The target is a bacterial Knr4/Smi1-like domain-containing protein, and the sequence shown may be just one domain of it. Its binding site spans strands and loops, mixing acidic side chains with aromatic residues and glycines.

Target sequence: MEYSRIINLIKESDFVEFADYGDGIADEWIYKAETRLGLKLPDSYKWWLKCYSGGEISGEEIYSIYEMDFDSVRGGDIVYMSIVNGRNGLCGKERLFICEPPGAGESFYFATDDGLNDGEYPVYRLDLSDQTSSLYAKNFIDFLEKRIISFG

Starting design, a 69-residue minibinder: SDEPFKEEFEELLEGFRESVEEAFEKAEEEGESEEELAEMLKNIGKYYRKKVGMLLARYKRYRKAEAAQ

Co-folded model of the target and the binder:
């Protein structure tokens, strides 16, 4: 997968706050996350973790890894959010949530049920008011591009 | 108004304090080494640095918009 387009879009968009304060996420922690989740993370999401380490698009946090114990981190961690959602019986392993824009009545997730396809999962939008889902983006990079463009 | 941003900074500070307390309690309860505790504290620091950075970026955009009125 080529990343030049998304890299330029991030640089050009002052409402994207990835690069200011991030150290890349260590491979050790990505491996710990995959082990705890019982699934592989997409190649492009791992690339983003290593290059940008997390952050927000116009105040909407994209869940990442904070290199802290997954049970004691205070939110924003993709594994922690998966644990919380599982405890509440809200989802199985087929939905790995990555973003819940504040007050928008929607959430976004990797659809993992069919496994990786060419190293990627599709991203779905869940309407929280009626629990319906629809395909939003073909992969994580497409998701990031769509979110950034919607605020541009 | 600056007040919502100040309140959010204060909440981050309280969260940081609580996270540090939890790390020391966990280390004592589980017999963690000095190296393990130091790594936990380092990572707590990284977490709150990221959260403060995100908030500062939002505040800067707010101040820029206010100056343009």
């Amino acid at each position: 997968m080529e990343y030049s387009r998304i890299i330029n879009l991030i640089k050009e968009s002052d409402f994207v706050e990835f690069a200011d304060y991030g150290d890349g996420i260590a491979d050790e922690w990505i491996y710990k996350a995959e082990t705890r989740l019982g699934l592989k993370l997409p190649d492009s999401y791992k690339w983003w973790l290593k290059c940008y380490s997390g952050g927000e698009i116009s105040g909407e946090e994209i869940y990442s890894i904070y290199e802290m114990d997954f049970d004691s981190v205070r939110g924003g961690d993709i594994v922690y959010m998966s644990i919380v959602n599982g405890r509440n019986g809200l989802c199985g392993k087929e939905r790995l949530f990555i973003c819940e824009p504040p007050g928008a009545g929607e959430s976004f997730y990797f659809a993992t049920d069919d496994g990786l396809n060419d190293g990627e999962y599709p991203v779905y939008r869940l309407d929280l008011s009626d629990q319906t889902s629809s395909l939003y983006a073909k992969n994580f990079i497409d998701f990031l591009e769509k979110r950034i463009i919607s605020f541009g | 108004s600056d007040e919502p941003f100040k309140e959010e900074f204060e909440e981050l500070l309280e969260g940081f304090r609580e996270s540090v307390e939890e790390a020391f309690e966990k280390a004592e309860e589980e017999g963690e080494s000095e190296e393990e505790l130091a790594e936990m504290l380092k990572n707590i620091g990284k977490y709150y640095r990221k959260k403060v950075g995100m908030l500062l970026a939002r505040y800067k955009r707010y101040r820029k918009a206010e100056a343009a009125q």

The binder's second helix makes most of the contacts, running from target Glu67 and Met68 past Tyr66 to Phe15, while its first helix meets target Arg74. All structures and outcomes here come from computer predictions, not measurements. Each round makes one change to the parent, the best binder so far.

The first round puts tyrosine in place of Met54, on the second helix, and predicted association with the target is favored over the parent's. Methionine rests against target Gly55 and Glu56. Tyrosine keeps those contacts, reaches Glu17 and Ala19, and hydrogen-bonds to the Gly55 backbone. A flat ring probably suits a strand that glycine leaves exposed. The change is carried forward.

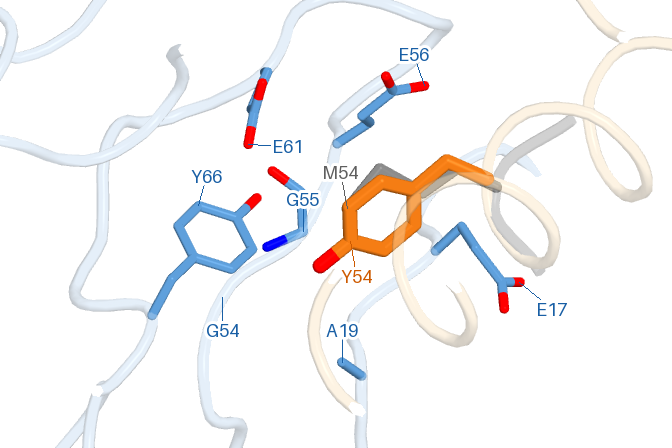
Tyrosine (orange) in place of Met54 (gray), with target residues in blue, including Glu17, Ala19, Gly55 and Glu56. These views use one predicted model apiece and draw its polar contacts as dashes; the text goes by what most predictions agree on, which may be fewer bonds.

Against the parent, the variant with tryptophan in place of Tyr48 loses heavily on predicted affinity. This second-helix tyrosine only grazes target Arg74, and the variant cannot be placed reliably on the target. The larger ring may not fit, but there are no contacts to confirm that. Tyr48 stays.

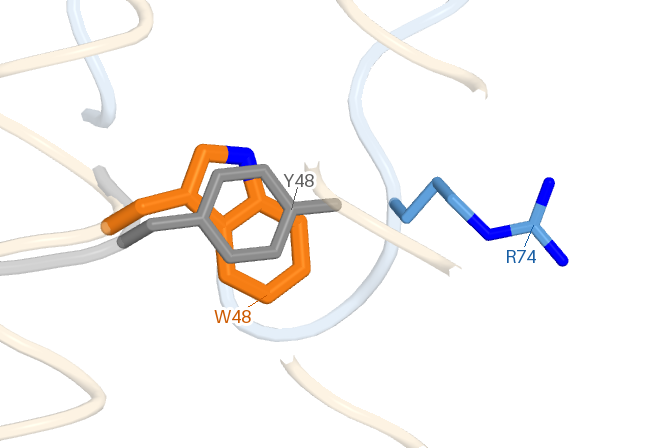
Tryptophan in place of Tyr48, with target Arg74.

With lysine in place of Glu32, in a loop, the binder is predicted to bind more tightly. Neither residue touches the target consistently, and binder Arg49 loses a salt bridge to target Asp23, so contacts do not explain the gain. A more positive binder may simply suit this acidic target. This variant becomes the parent.

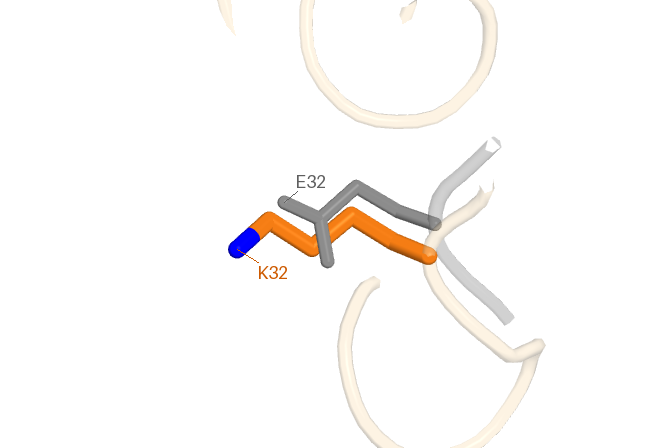
Lysine in place of Glu32, with no target residue near enough to draw.

For the binder carrying aspartate in place of Asn43, modelled association is strongly disfavored. The asparagine, on the second helix, lies against target Glu67 and hydrogen-bonds to its backbone. The variant yields no trustworthy bound structure. Aspartate lacks the amide's hydrogen-bond donor and would put negative charge beside a glutamate, either of which could hurt. The parent stands.

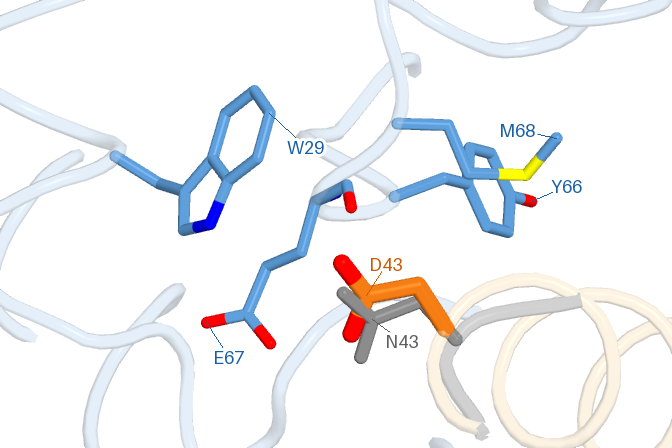
Aspartate in place of Asn43, overlaid on the parent's pose, with target Trp29, Tyr66, Glu67 and Met68.

The variant with asparagine in place of Ser19, on the first helix, loses on computed affinity. Serine hydrogen-bonds to target Arg74, whereas asparagine only leans on that residue and bonds to the backbone of target Ser72. The polar link to the arginine appears to be the more valuable one, and serine stays.

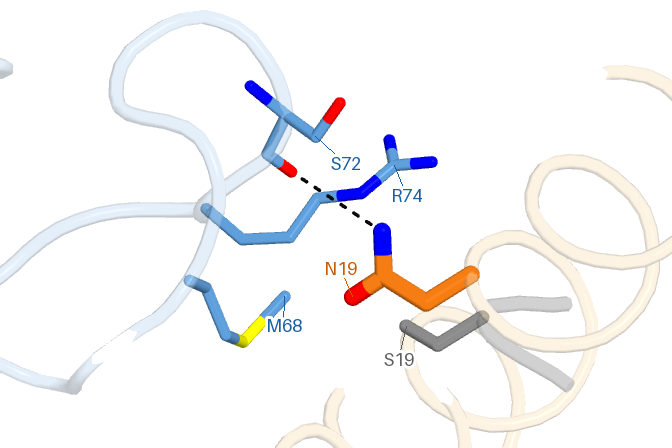
Asparagine in place of Ser19, with target Met68, Ser72 and Arg74.

With asparagine in place of Tyr47, the binder is expected to bind far more loosely. From the second helix, tyrosine nestles against target Tyr66, Met68 and Val73 and hydrogen-bonds to the Gly75 backbone. Asparagine reaches only Tyr66, touching it and bonding to its backbone, and is probably too small and polar to cover this hydrophobic patch. The change is dropped.

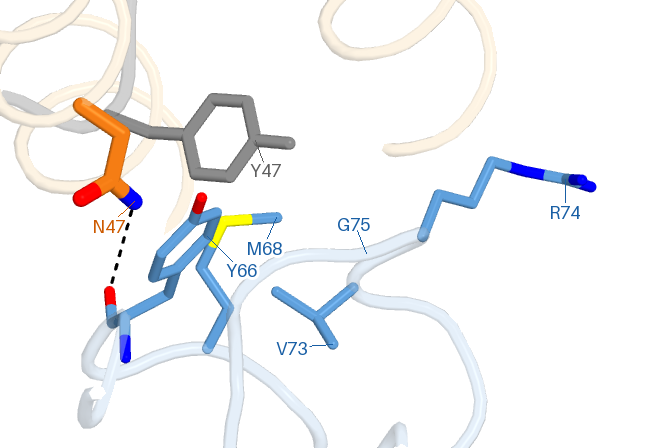
Asparagine in place of Tyr47, with target Tyr66, Met68, Val73 and Gly75.

For the binder carrying tyrosine in place of Arg49, also on the second helix, predicted association is disfavored relative to the parent. Both side chains sit against target Tyr21, so the contacts leave the difference unexplained. Losing a positive charge near target Asp23 is one possible cause. Arginine is kept.

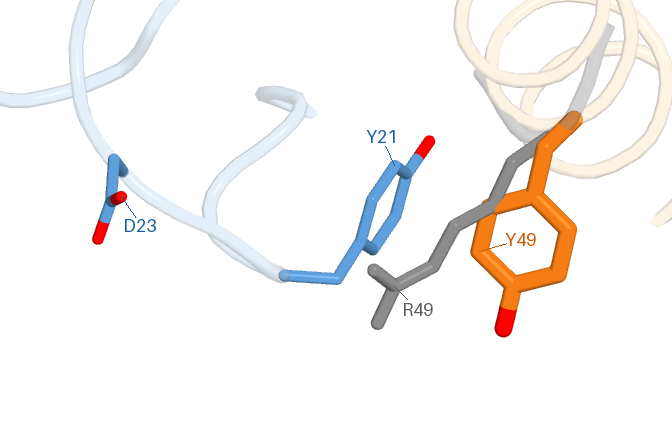
Tyrosine in place of Arg49, with target Tyr21 and Asp23.

Against the parent, the variant with glycine in place of Ala57 wins on predicted affinity. Alanine presses on target Glu17, which glycine hardly reaches. One helical turn along, however, binder Arg61 gains a salt bridge to that glutamate and a hydrogen bond to the backbone of target Asp14. Glycine usually costs helix stability, but removing the methyl group may give the arginine room. The change is carried forward.

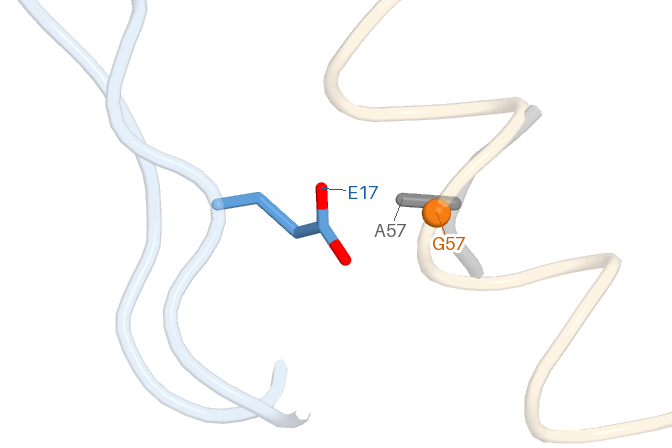
Glycine in place of Ala57, with target Glu17.

With valine in place of Lys50, midway along the second helix, modelled binding is much looser. Lysine lies along target Ala19, Tyr21 and Tyr66 and hydrogen-bonds to Ser53 and the Asp23 backbone. Valine retains the packing but not the hydrogen bonds, which suggests that this spot needs a long side chain with a charged tip. Lysine stays.

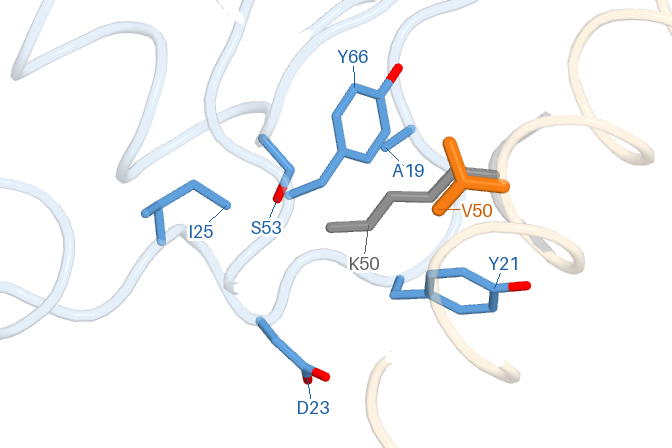
Valine in place of Lys50, with target Ala19, Tyr21, Asp23, Ser53 and Tyr66.

For the binder carrying histidine in place of Asn43, computed association is strongly disfavored. Histidine still touches and hydrogen-bonds to target Glu67, but the bond to its backbone is gone, and binder Ser19 loses its bond to target Arg74. Taken with the aspartate result, this points to a need for the amide's particular geometry. The parent is unchanged.

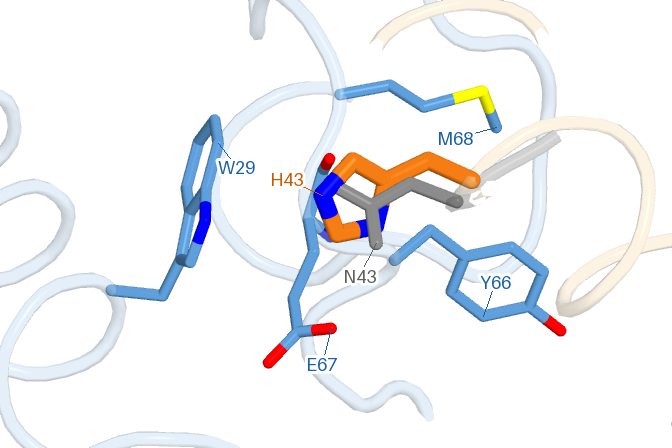
Histidine in place of Asn43, with target Trp29, Tyr66, Glu67 and Met68.

The variant with tyrosine in place of Lys51, on the second helix, loses by a wide margin on predicted affinity. Lysine forms a salt bridge with target Glu61. Tyrosine touches and hydrogen-bonds to both Glu61 and Tyr66, yet these neutral contacts apparently cannot make up for the charge pair. The change is discarded.

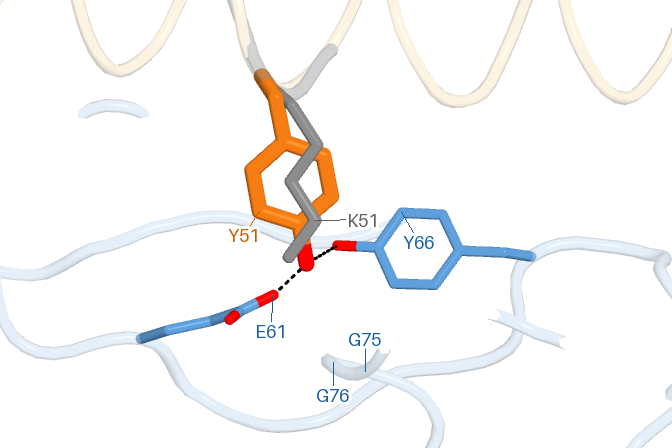
Tyrosine in place of Lys51, with target Glu61, Tyr66, Gly75 and Gly76.

With histidine in place of Arg49, the binder is predicted to bind more loosely. In this parent, arginine both lies against target Tyr21 and pairs with Asp23. Histidine, shorter and mostly neutral, keeps only the Tyr21 contact. Binder Lys46 picks up a salt bridge to target Asp23, seemingly without compensating in full. Arg49 remains.

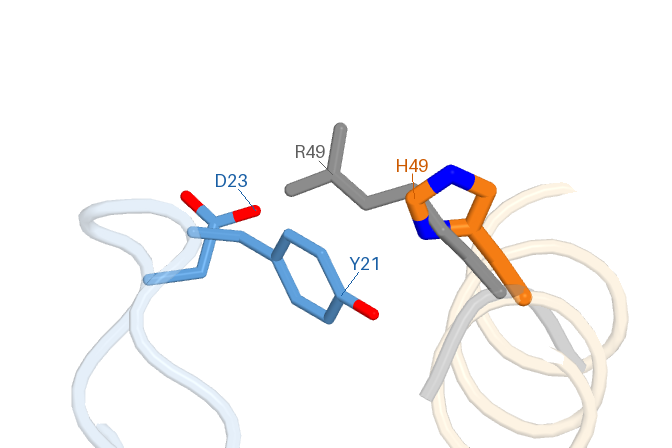
Histidine in place of Arg49, with target Tyr21 and Asp23.

For the binder carrying tyrosine in place of Gly53, modelled association is heavily disfavored. This second-helix glycine only brushes target Glu17 and Tyr21. Tyrosine settles against both and against Ala19, but binder Lys50 loses its packing with target Ala19 and Tyr21, and binder Ile44 parts from target Met68. The ring probably crowds a close fit, and glycine stays.

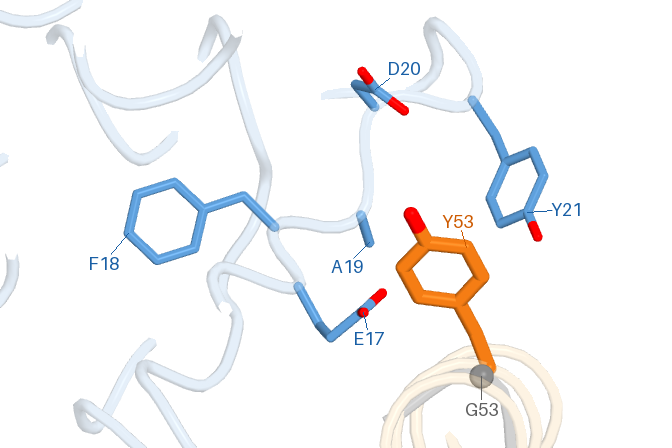
Tyrosine in place of Gly53, with target Glu17, Ala19 and Tyr21.

Against the parent, the variant with glutamate in place of Lys64 roughly ties on predicted affinity. Lysine, late in the second helix, scarcely meets target Asp14. Glutamate brings a like charge near that residue, while binder Lys50 gains a salt bridge to target Asp23. The effects may cancel, or this edge of the site may matter little. The parent is retained.

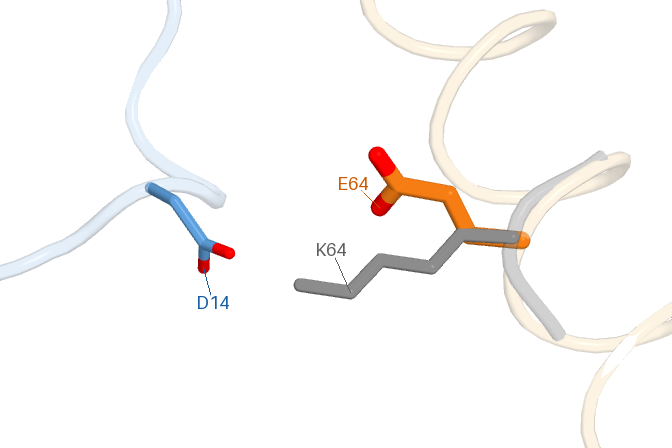
Glutamate in place of Lys64, with target Asp14.

With aspartate in place of Ser19, the binder is expected to bind much as the parent does. A salt bridge to target Arg74 replaces serine's hydrogen bond, and binder Tyr48 gains a hydrogen bond to the same arginine. Unlike asparagine, aspartate preserves a polar link to Arg74, which may be why it is tolerated. Serine is kept.

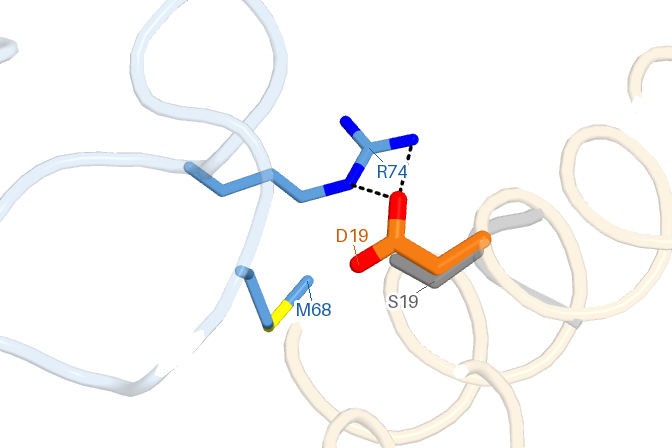
Aspartate in place of Ser19, with target Met68 and Arg74.

For the binder carrying alanine in place of Lys26, on the first helix, predicted association is strongly disfavored. Lysine forms a salt bridge with target Asp69, while alanine makes no lasting contact. Binder Ile44 also loses target Met68, and binder Tyr47 loses target Val73 and Gly75, so the bridge may help hold this whole loop against the binder. Lys26 stays.

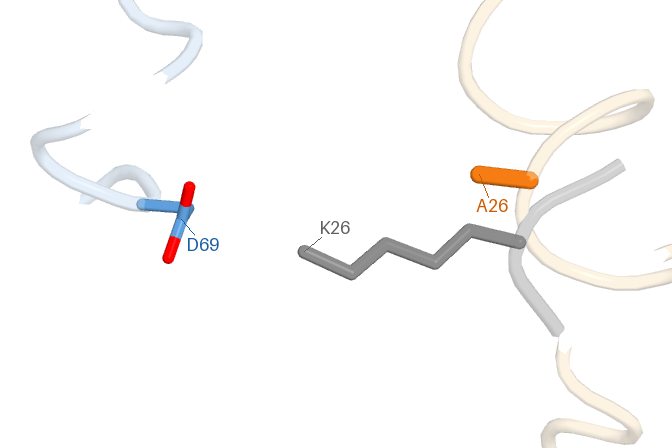
Alanine in place of Lys26, with target Asp69.

The variant with valine in place of Arg49 loses heavily on computed affinity. Valine touches target Tyr21 but cannot pair with Asp23, and binder Ile44, Lys50 and Tyr54 each lose a contact. Like tyrosine and histidine, it lacks arginine's charge, and its short, branched shape, poorly suited to helices, may account for the steeper fall. The change is dropped.

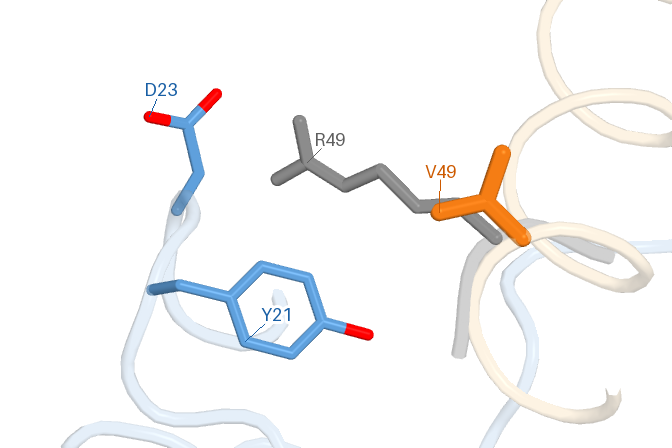
Valine in place of Arg49, with target Tyr21 and Asp23.

With tryptophan in place of Tyr54, the binder is predicted to bind far more loosely. Tyrosine covers target Gly54, Gly55 and Glu56 and hydrogen-bonds to Tyr66 and the Gly55 backbone. Tryptophan spreads over more of the target but trades those bonds for one to the Glu17 backbone. A well-placed hydroxyl seems to matter more than added surface, and tyrosine remains.

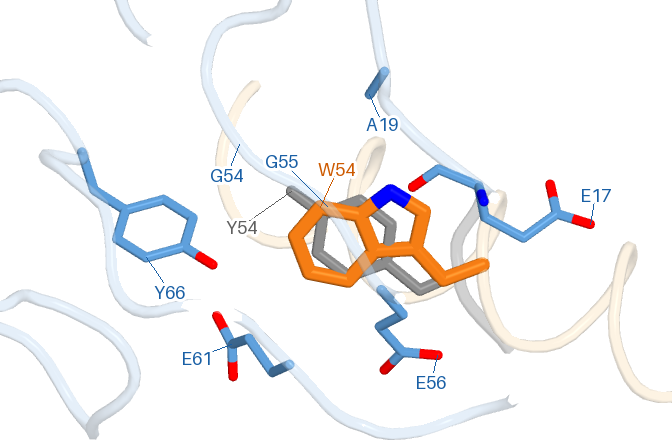
Tryptophan in place of Tyr54, with target Glu17, Gly54, Gly55, Glu56 and Tyr66.

The best design overall carries lysine in place of Glu32, tyrosine in place of Met54 and glycine in place of Ala57. Its predicted binding is far better than the starting design's, and its interface is modelled with confidence.

Final sequence: SDEPFKEEFEELLEGFRESVEEAFEKAEEEGKSEEELAEMLKNIGKYYRKKVGYLLGRYKRYRKAEAAQ

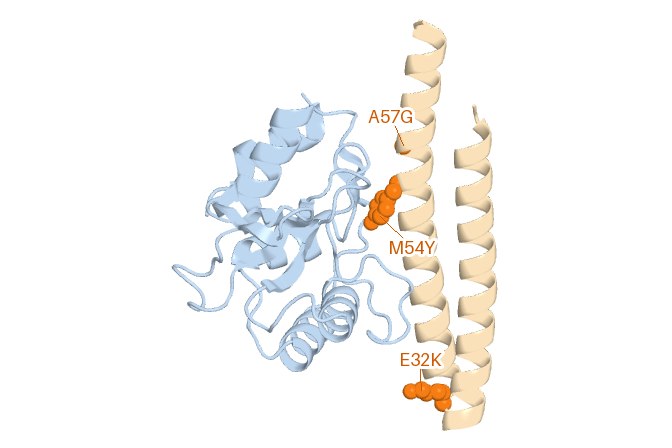
The final complex, with the target pale blue, the binder pale orange and the side chains that differ from the start as orange spheres.

For this target, the predictions favor a helix with an aromatic center and long, positively charged side chains around it. Binder Tyr47 covers the hydrophobic patch of target Tyr66, Met68 and Val73, and binder Tyr54 lies over the strand at target Gly55. Binder Lys26, Arg49 and Lys51 pair with target Asp69, Asp23 and Glu61, respectively. Binder Lys50 supplies both packing and hydrogen bonds, and Asn43 offers an amide to the backbone of target Glu67.

Target Arg74 calls for the opposite chemistry, with serine or aspartate at binder position 19, flanked by Glu18 and Glu22. Those glutamates, like binder Ile44, Arg58 and Arg61, make modelled contacts but are never varied. Glycine is favored at binder positions 53 and 57, and lysine over glutamate at loop position 32.

The predictions argue against removing the paired positive charges, shortening binder Tyr47 or Lys50, replacing Asn43, or putting larger rings at positions 48 and 54 or a bulky one at 53. A side chain that touches more of this target can still lower predicted affinity when it costs a salt bridge, a hydrogen bond or a neighbor's fit.